# Designing a minibinder for a Coriobacteriales DUF192 domain-containing protein

Target sequence: MVPAEVRVRGPGGERVIDALVVGGFRERLVGLMGDFPPGACPVLAFPACRSLHTVGMGSPVDMAFVGPDGAVALSRRAVPPWRAVSCPGAAWALERVAADAPWPGEGDGVSLCVQTGREAPRDRRGS

Starting 92-residue binder: MKKFSMKEILKEIFAYITELMADGDPEEREKLFERAKNSGNEEAVKAMLAIKKFIKENPDQEIEASLEKYDEKEIILKLETPNKTLTIKIKN

In silico complex, binder last:
Amino acid sequence: MVPAEVRVRGPGGERVIDALVVGGFRERLVGLMGDFPPGACPVLAFPACRSLHTVGMGSPVDMAFVGPDGAVALSRRAVPPWRAVSCPGAAWALERVAADAPWPGEGDGVSLCVQTGREAPRDRRGS
Amino acid sequence: MKKFSMKEILKEIFAYITELMADGDPEEREKLFERAKNSGNEEAVKAMLAIKKFIKENPDQEIEASLEKYDEKEIILKLETPNKTLTIKIKN
């Protein structure tokens, strides 16, 4: 997984959320069920993603789907296990284990800033 | 061949739904469908066909799939758009 910043512009101003970009097929299947440090509460970013699910989760999940214009098209909090949600207009998506912290809402502007170009990304490797 | 349990059927149905929603690999969807046919549960096959039709008929709509009931005798799934609902019952 590759570190990234998610910049959110909403009614309360701008915020930055640290995220992990999911790149591999196995990582996409596992999602939040992957191995993370104890106490970690990662935000995952899924490029080219218009659907998410909670199959296999033990807890609710917060979801946000971002359109090609950078606006949040669909935002759901605390989606229980055994759900699948699709947003046909989405270009990418965010998820986290449900938490009280602020989360992008419908209509918020959101951009994803990863290591760009064809050079090696950050030294974190998930192969 | 070993027949699928109701839990295995539930997992296969949700895998099928997620592949359809992601508009993923058609070959993976076909493998899931063929496994359901080979499981001997005709109700699961009918469910997959109805789900495929519902998703394909609503290509520009937000869809939520949810498990409404699950035990050893039946599975109840719901697929919803803002305007339409499909309820699927699979019996053992």

The site on this DUF192 protein comprises strand residues Ser51, His53, Leu74, Arg76 and Trp82 through Ser86, plus loop residues Arg50, Val55 and Pro88. The binder's first strand pairs with the target's backbone, and its first helix lies alongside.

All structures and outcomes here are modelled predictions, unconfirmed by experiment. Each candidate makes substitutions in the incumbent, the best binder so far, and is compared with it.

## p.Leu67Lys

Binder Leu67, in the first strand, pairs backbones with target Trp82 and packs against it. What does lysine do here?

It is predicted to stabilize the complex, and the candidate becomes the incumbent. Both contacts persist, so they leave the gain unexplained. Lysine's hydrocarbon stem may cover the ring while its charge faces water.

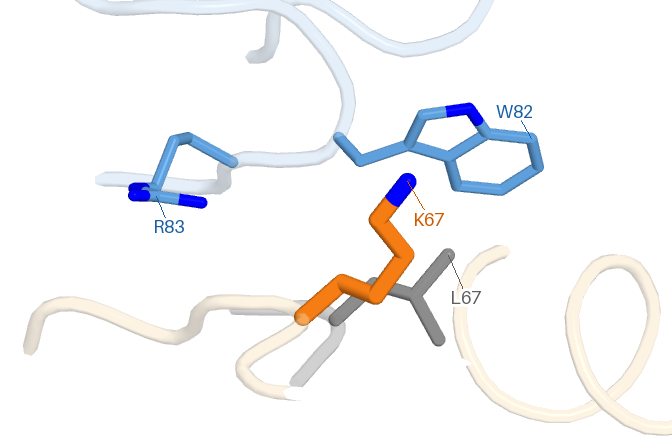
p.Leu67Lys beside target Trp82 and Arg83, with the old side chain gray, the new one orange and target residues blue. Throughout, dashed lines are the polar contacts of just the one model drawn; only those that persist from model to model count as bonds in the text.

## p.Ala22Ser, p.Pro59Met and p.Glu62Pro

Binder Ala22, in the first helix, grazes target Ser51. In a loop, Pro59 brushes target Pro88 and Glu62 rests on target Leu74. How do serine, methionine and proline compare?

The candidate scores above the incumbent and replaces it. Ser22 skims target Arg50 and Ser51, Met59 remains peripheral, and Pro62 packs on target Pro88. Proline may stiffen the approach to the strand, but no substitution can be credited individually.

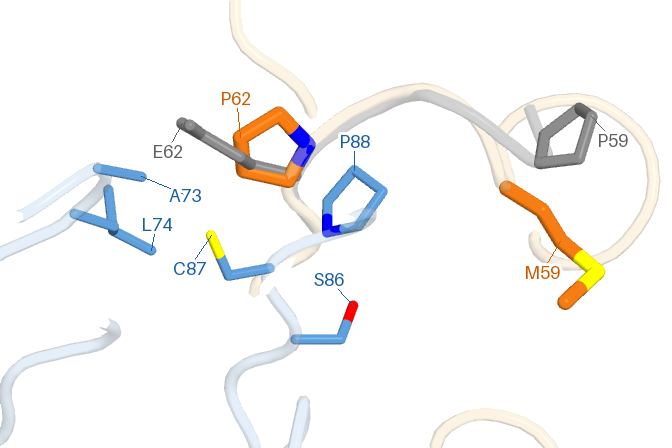
p.Glu62Pro and p.Pro59Met near target Leu74, Ser86 and Pro88.

## p.Ser22Asn

Binder Ser22 lightly touches target Arg50 and Ser51. What follows from a larger polar side chain?

Predicted binding is much weaker. Asn22 hydrogen-bonds to both residues' backbones and packs on Ser51, so the loss is not obvious from its contacts. Shedding water from the amide may cost more than those bonds return.

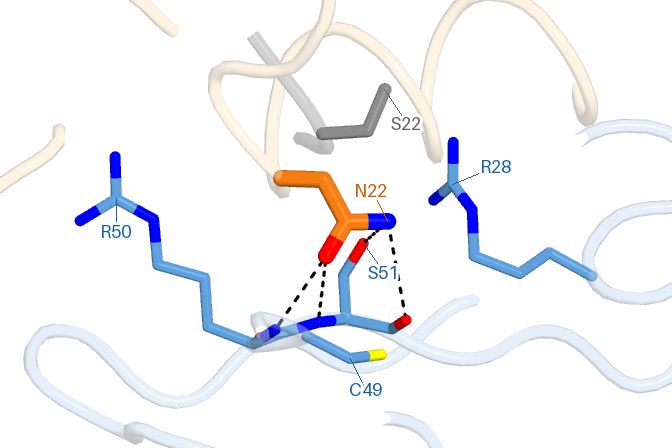
p.Ser22Asn with target Arg50 and Ser51.

## p.Met21Ala

From the first helix, binder Met21 reaches target Ala84 and Ser86. How does alanine fare?

It is predicted to impair binding severely. Ala21 only grazes target Arg50, Ser51 and Ser86. Binder Thr18 and Glu28 gain contact with target Ser51 and Phe25, respectively, but apparently cannot replace methionine's nonpolar cover over the strand.

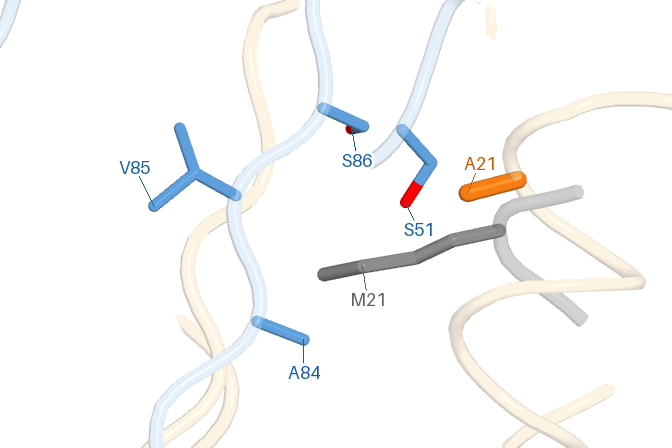
p.Met21Ala with target Ser51, Ala84 and Ser86.

## p.Gln61Leu, p.Pro62Tyr and p.Glu64Asp

Binder loop residue Gln61 brushes target Pro88, and Pro62 packs against it. Strand residue Glu64 forms salt bridges with target Arg76 and Arg83 and rests on Val85. What happens when all three change?

The candidate underperforms badly in silico. Leu61 skims target Ser86 and Pro88, Tyr62 packs on Leu74 and Pro88, and binder Met21 and Met59 gain backbone hydrogen bonds with target Arg50. The shorter Asp64 holds only Arg83, a plausible cause, though not an isolated one.

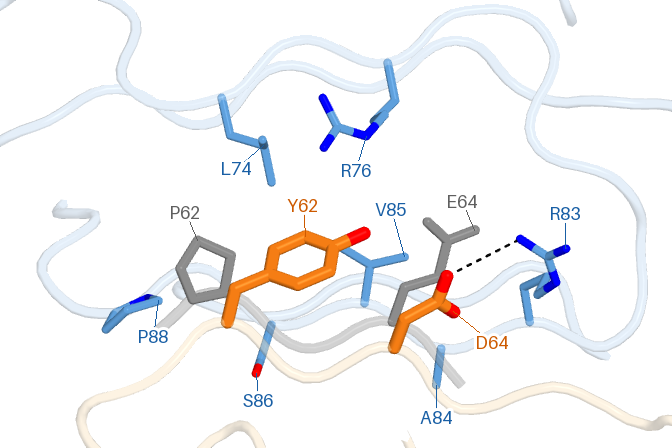
p.Glu64Asp and p.Pro62Tyr with target Leu74, Arg76, Arg83 and Pro88.

## p.Thr18Val

Binder Thr18, in the first helix, leans on target His53. What if a methyl replaces its hydroxyl?

Predicted binding is essentially unchanged, and the incumbent stays. The similarly shaped Val18 also packs on His53, suggesting that the hydroxyl contributes little.

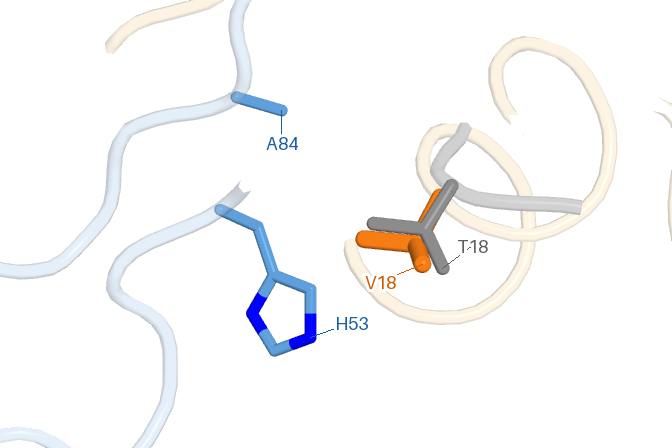
p.Thr18Val beside target His53 and Ala84.

## p.Leu10Gly

Binder Leu10, also in that helix, lies against target Trp82. What does removing its side chain do?

It is predicted to destabilize the complex. Gly10 makes no lasting contact, and binder Ile63 loses a hydrogen bond to target Ser86, although binder Met21 gains target Val85. Glycine probably uncovers the tryptophan and loosens the helix.

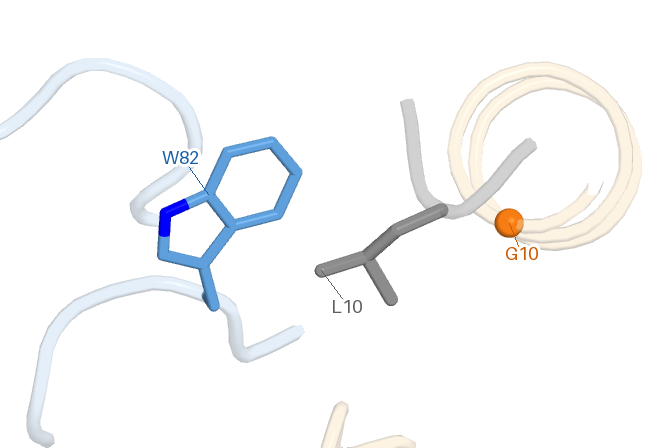
p.Leu10Gly beside target Trp82.

## p.Ile63Tyr

Binder Ile63, in the first strand, hydrogen-bonds through its backbone to target Ser86. How does tyrosine compare?

It scores far below the incumbent. The model cannot place this binder reliably, so its contacts are unknown. The bulky ring may disturb the packing that positions the strand.

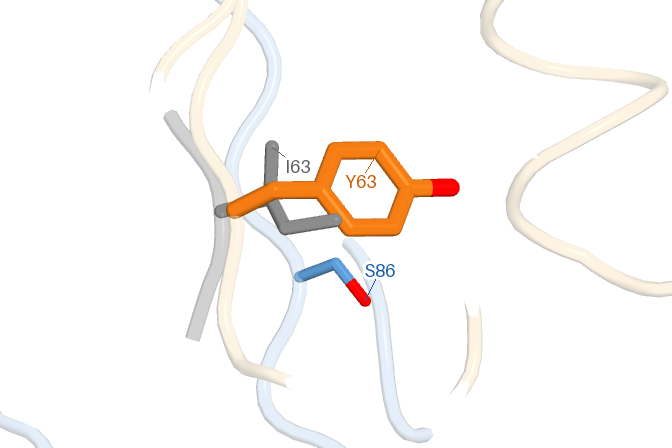
p.Ile63Tyr near target Ser86.

## p.Phe14Arg

Binder Phe14 extends from the first helix onto target Val55, Trp82, Arg83 and Ala84. What is expected of arginine?

Predicted binding is far weaker, and no dependable bound arrangement emerges. A positive charge likely suits this largely nonpolar patch poorly, especially beside Arg83.

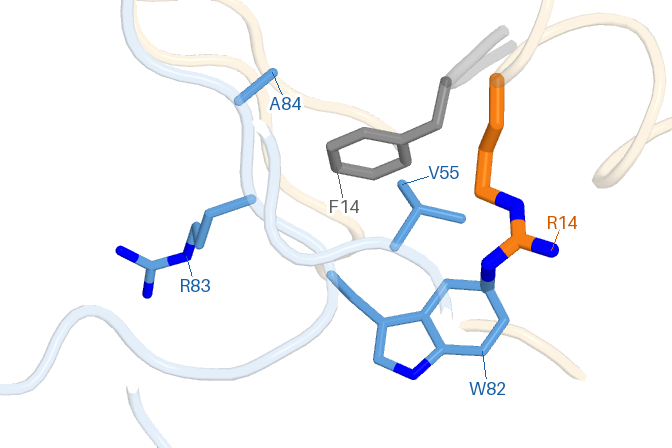
p.Phe14Arg with target Val55, Trp82, Arg83 and Ala84.

## p.Met21Ala, p.Ile63Leu and p.Leu77Val

Binder Met21 covers target Ala84 and Ser86, Ile63 bonds to Ser86, and second-strand Leu77 has no stable target contact. How does this combination perform?

It is predicted to destabilize the complex greatly. Ala21 trades its packing for a backbone hydrogen bond with target Arg50. Leu63 keeps the backbone pairing but loses a further bond to Ser86. Val77 stays clear, while binder Glu28 meets target Phe25. Losing Met21 could suffice, given its effect alone.

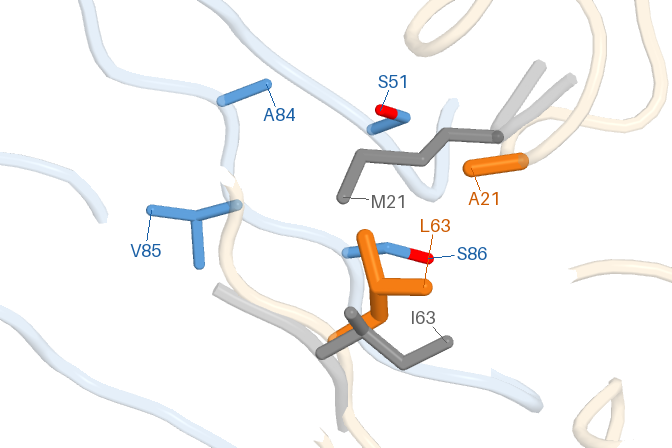
p.Met21Ala and p.Ile63Leu with target Ala84, Val85 and Ser86.

## p.Met21Leu, p.Pro62Gln and p.Glu64Gln

Binder Met21 packs on target Ala84 and Ser86, Pro62 on Pro88, and Glu64 on Val85 while bridging Arg76 and Arg83. What do leucine and two glutamines bring?

The candidate underperforms in silico. Leu21 preserves methionine's contacts and Gln62 packs on target Leu74 and Pro88, but neutral Gln64 merely hydrogen-bonds to Arg76. The lost salt bridges are the likeliest cause, though the other substitutions may contribute.

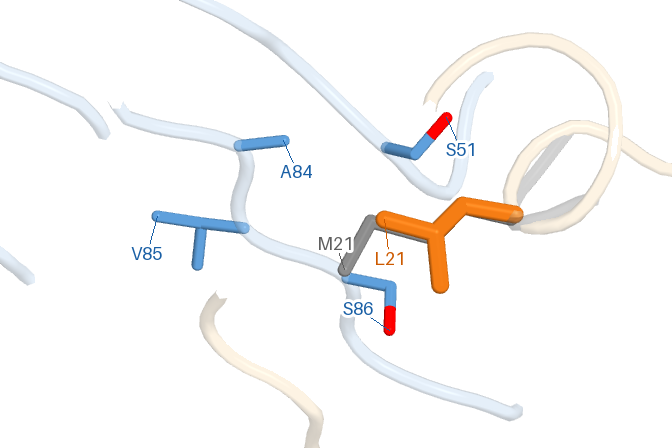
p.Met21Leu with target Ser51, Ala84 and Ser86.

## p.Tyr70Glu

Binder Tyr70, in the first strand, makes no sustained target contact. What does glutamate do there?

It is predicted to improve binding, giving a new incumbent. Glu70 makes no such contact either, so the cause is unclear. Long-range attraction to the site's arginines is one possibility.

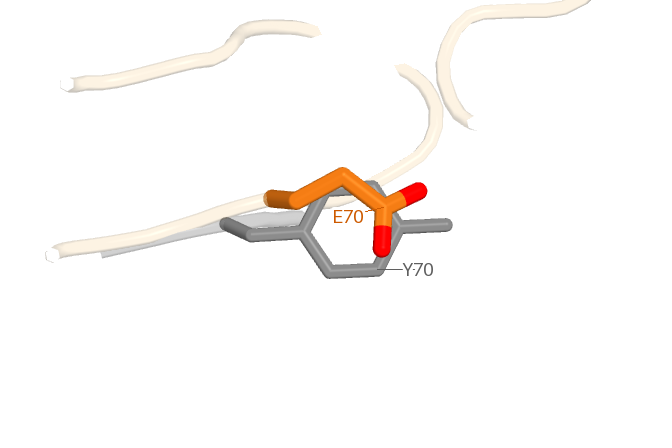
p.Tyr70Glu, with no target residue near enough to draw.

## p.Asp60Asn

Binder loop residue Asp60 skims target Pro88. What happens without its charge?

The candidate scores about level with the incumbent, which remains. Asn60 touches Pro88 just as lightly, and binder Pro62 gains target Leu74. This peripheral charge seems dispensable.

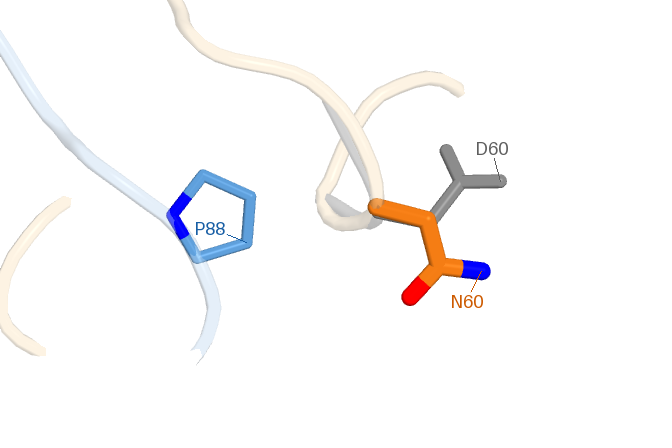
p.Asp60Asn near target Pro88.

## p.Ser22Asn

Binder Ser22 still grazes target Arg50 and Ser51. How does asparagine fare with Glu70 present?

Predicted binding is weaker. Asn22 again bonds to both backbones and packs on Ser51, while binder Lys7, Thr18 and Glu28 gain target Trp82, Ser51 and Phe25, respectively. Extra contacts need not mean a better fit.

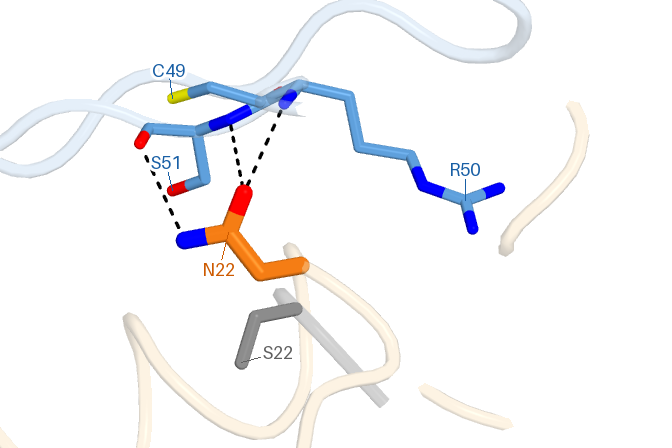
p.Ser22Asn with target Cys49, Arg50 and Ser51.

## p.Thr18Ala, p.Ser22Gly and p.Pro62Ala

Binder Thr18 rests on target His53, Ser22 brushes Arg50 and Ser51, and Pro62 packs on Pro88. What follows when all three shrink?

The substitutions are predicted to impair binding. Ala18 loses His53, Gly22 remains marginal, and Ala62 only skims target Leu74, Ser86 and Pro88. Binder Asp23 gains packing and a salt bridge with target Arg50, apparently too little to offset the combined losses.

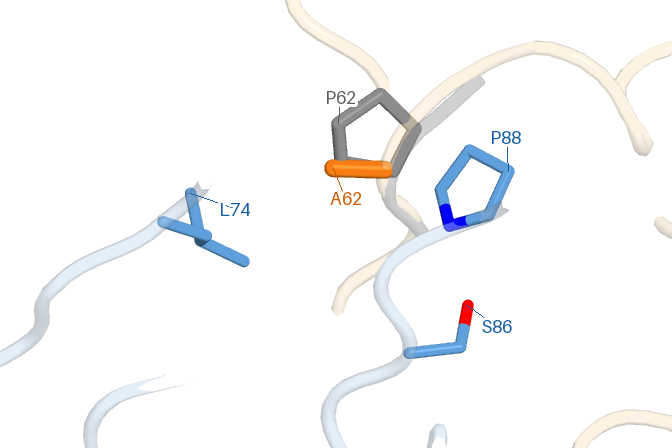
p.Pro62Ala with target Leu74, Ser86 and Pro88.

## p.Thr18Val, p.Lys31Ala and p.Asp60Asn

Binder Thr18 contacts target His53, Asp60 grazes Pro88, and second-helix Lys31 has no steady target partner. What is their joint replacement worth?

The candidate performs about equally in silico and is not kept. Val18 and Asn60 retain those contacts and Ala31 makes none, although binder Phe14 loses target Ala84. The incumbent seems to need neither the hydroxyl nor this pair of charges.

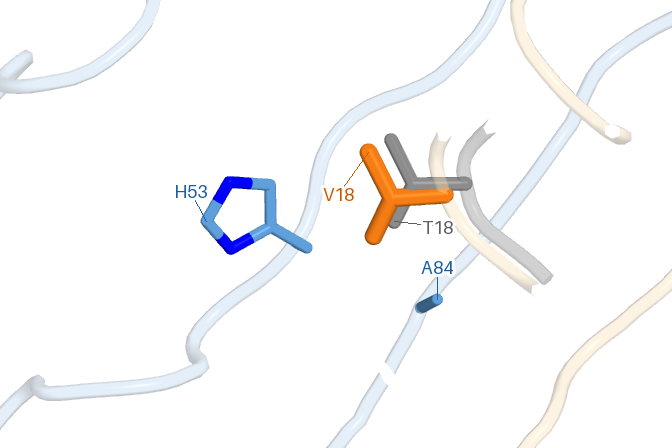
p.Thr18Val with target His53 and Ala84.

## p.Thr18Val

Binder Thr18 packs on target His53. How does valine alone compare in the Glu70 background?

Predicted binding hardly moves, so threonine stays. Val18 maintains the contact, again suggesting that shape matters more than polarity.

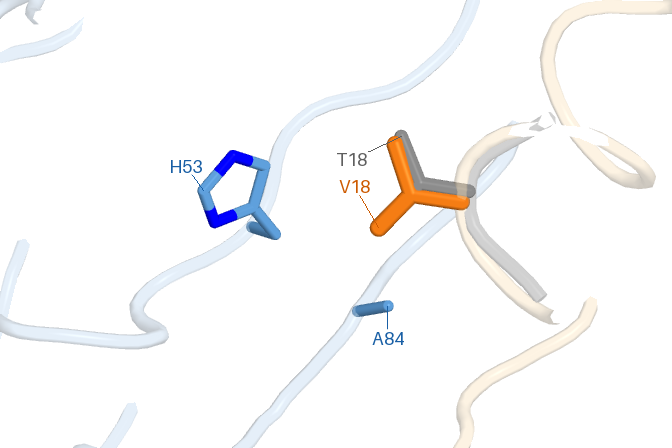
p.Thr18Val next to target His53 and Ala84.

## p.Met21Ala

Binder Met21 now packs on target Ser51 as well as Ala84 and Ser86. What does alanine do in this incumbent?

It scores below methionine. Ala21 only brushes target Arg50, Ser51 and Ser86. Binder Lys7 gains target Trp82, and binder Ser22 and Asp23 form a backbone hydrogen bond and a salt bridge, respectively, with target Arg50. These apparently cannot compensate for the lost packing.

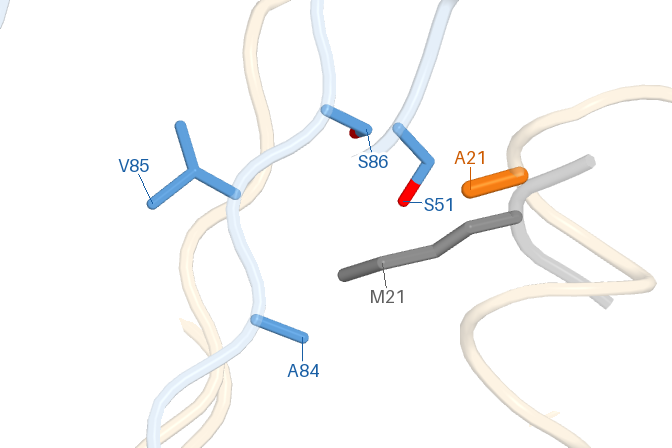
p.Met21Ala near target Ser51, Ala84 and Ser86.

## p.Phe4Leu

Binder Phe4, in a loop near the N-terminus, has no lasting target contact. How does leucine compare?

Predicted stability of the complex is about the same, and the incumbent stands. Leu4 also stays off the target, which probably explains the tolerance.

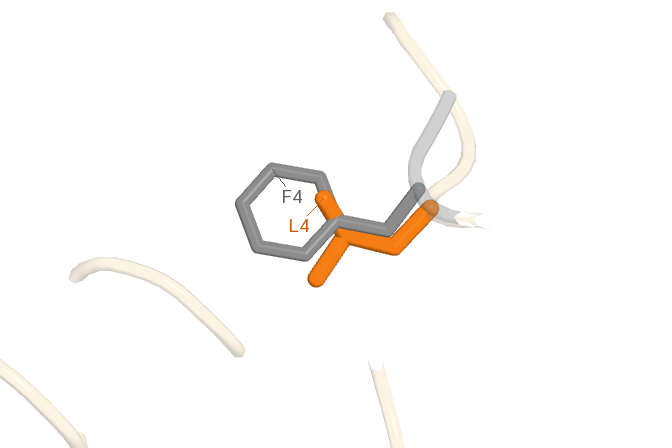
p.Phe4Leu, with no target residue close enough to draw.

## The resulting design

The best design carries p.Ala22Ser, p.Pro59Met, p.Glu62Pro, p.Leu67Lys and p.Tyr70Glu. It scores far above the starting binder, and its interface is confidently predicted.

Final sequence: MKKFSMKEILKEIFAYITELMSDGDPEEREKLFERAKNSGNEEAVKAMLAIKKFIKENMDQPIEASKEKEDEKEIILKLETPNKTLTIKIKN

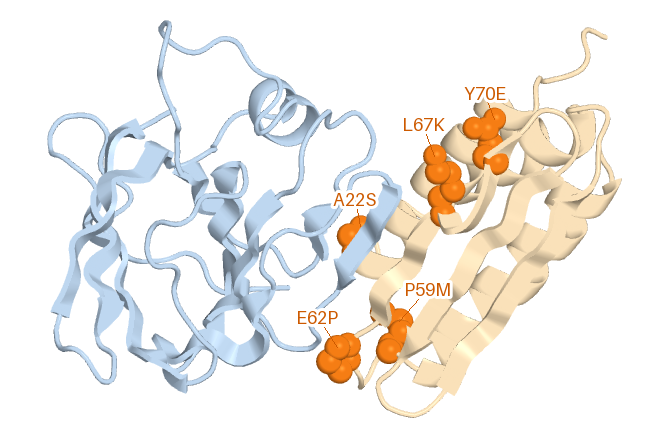
The final complex, with the target pale blue, the binder pale orange and side chains that differ from the start as orange spheres.

## What this target wants from a binder

The predictions favor a strand whose positions 63, 65 and 67 pair backbones with target Ser86, Ala84 and Trp82. They favor isoleucine over tyrosine at 63 and lysine over leucine at 67. Binder Glu64 has the charge and reach for both target Arg76 and Arg83; shortening or neutralizing it accompanies weaker predicted binding, though always alongside other substitutions.

On the helix, they favor nonpolar bulk: Leu10 joining Lys11 against target Trp82, Phe14 over the patch around target Val55, and Met21 across target Ser51, Ala84 and Ser86. Either threonine or valine at 18 suits target His53. Ser22, Met59 and Pro62 are supported only as a group, and Glu70 helps in the model without a steady contact.

The predictions disfavor glycine at binder position 10, arginine at 14, alanine at 21 and asparagine at 22. New polar contacts around target Arg50 repeatedly fail to make up for lost packing on the target's strands.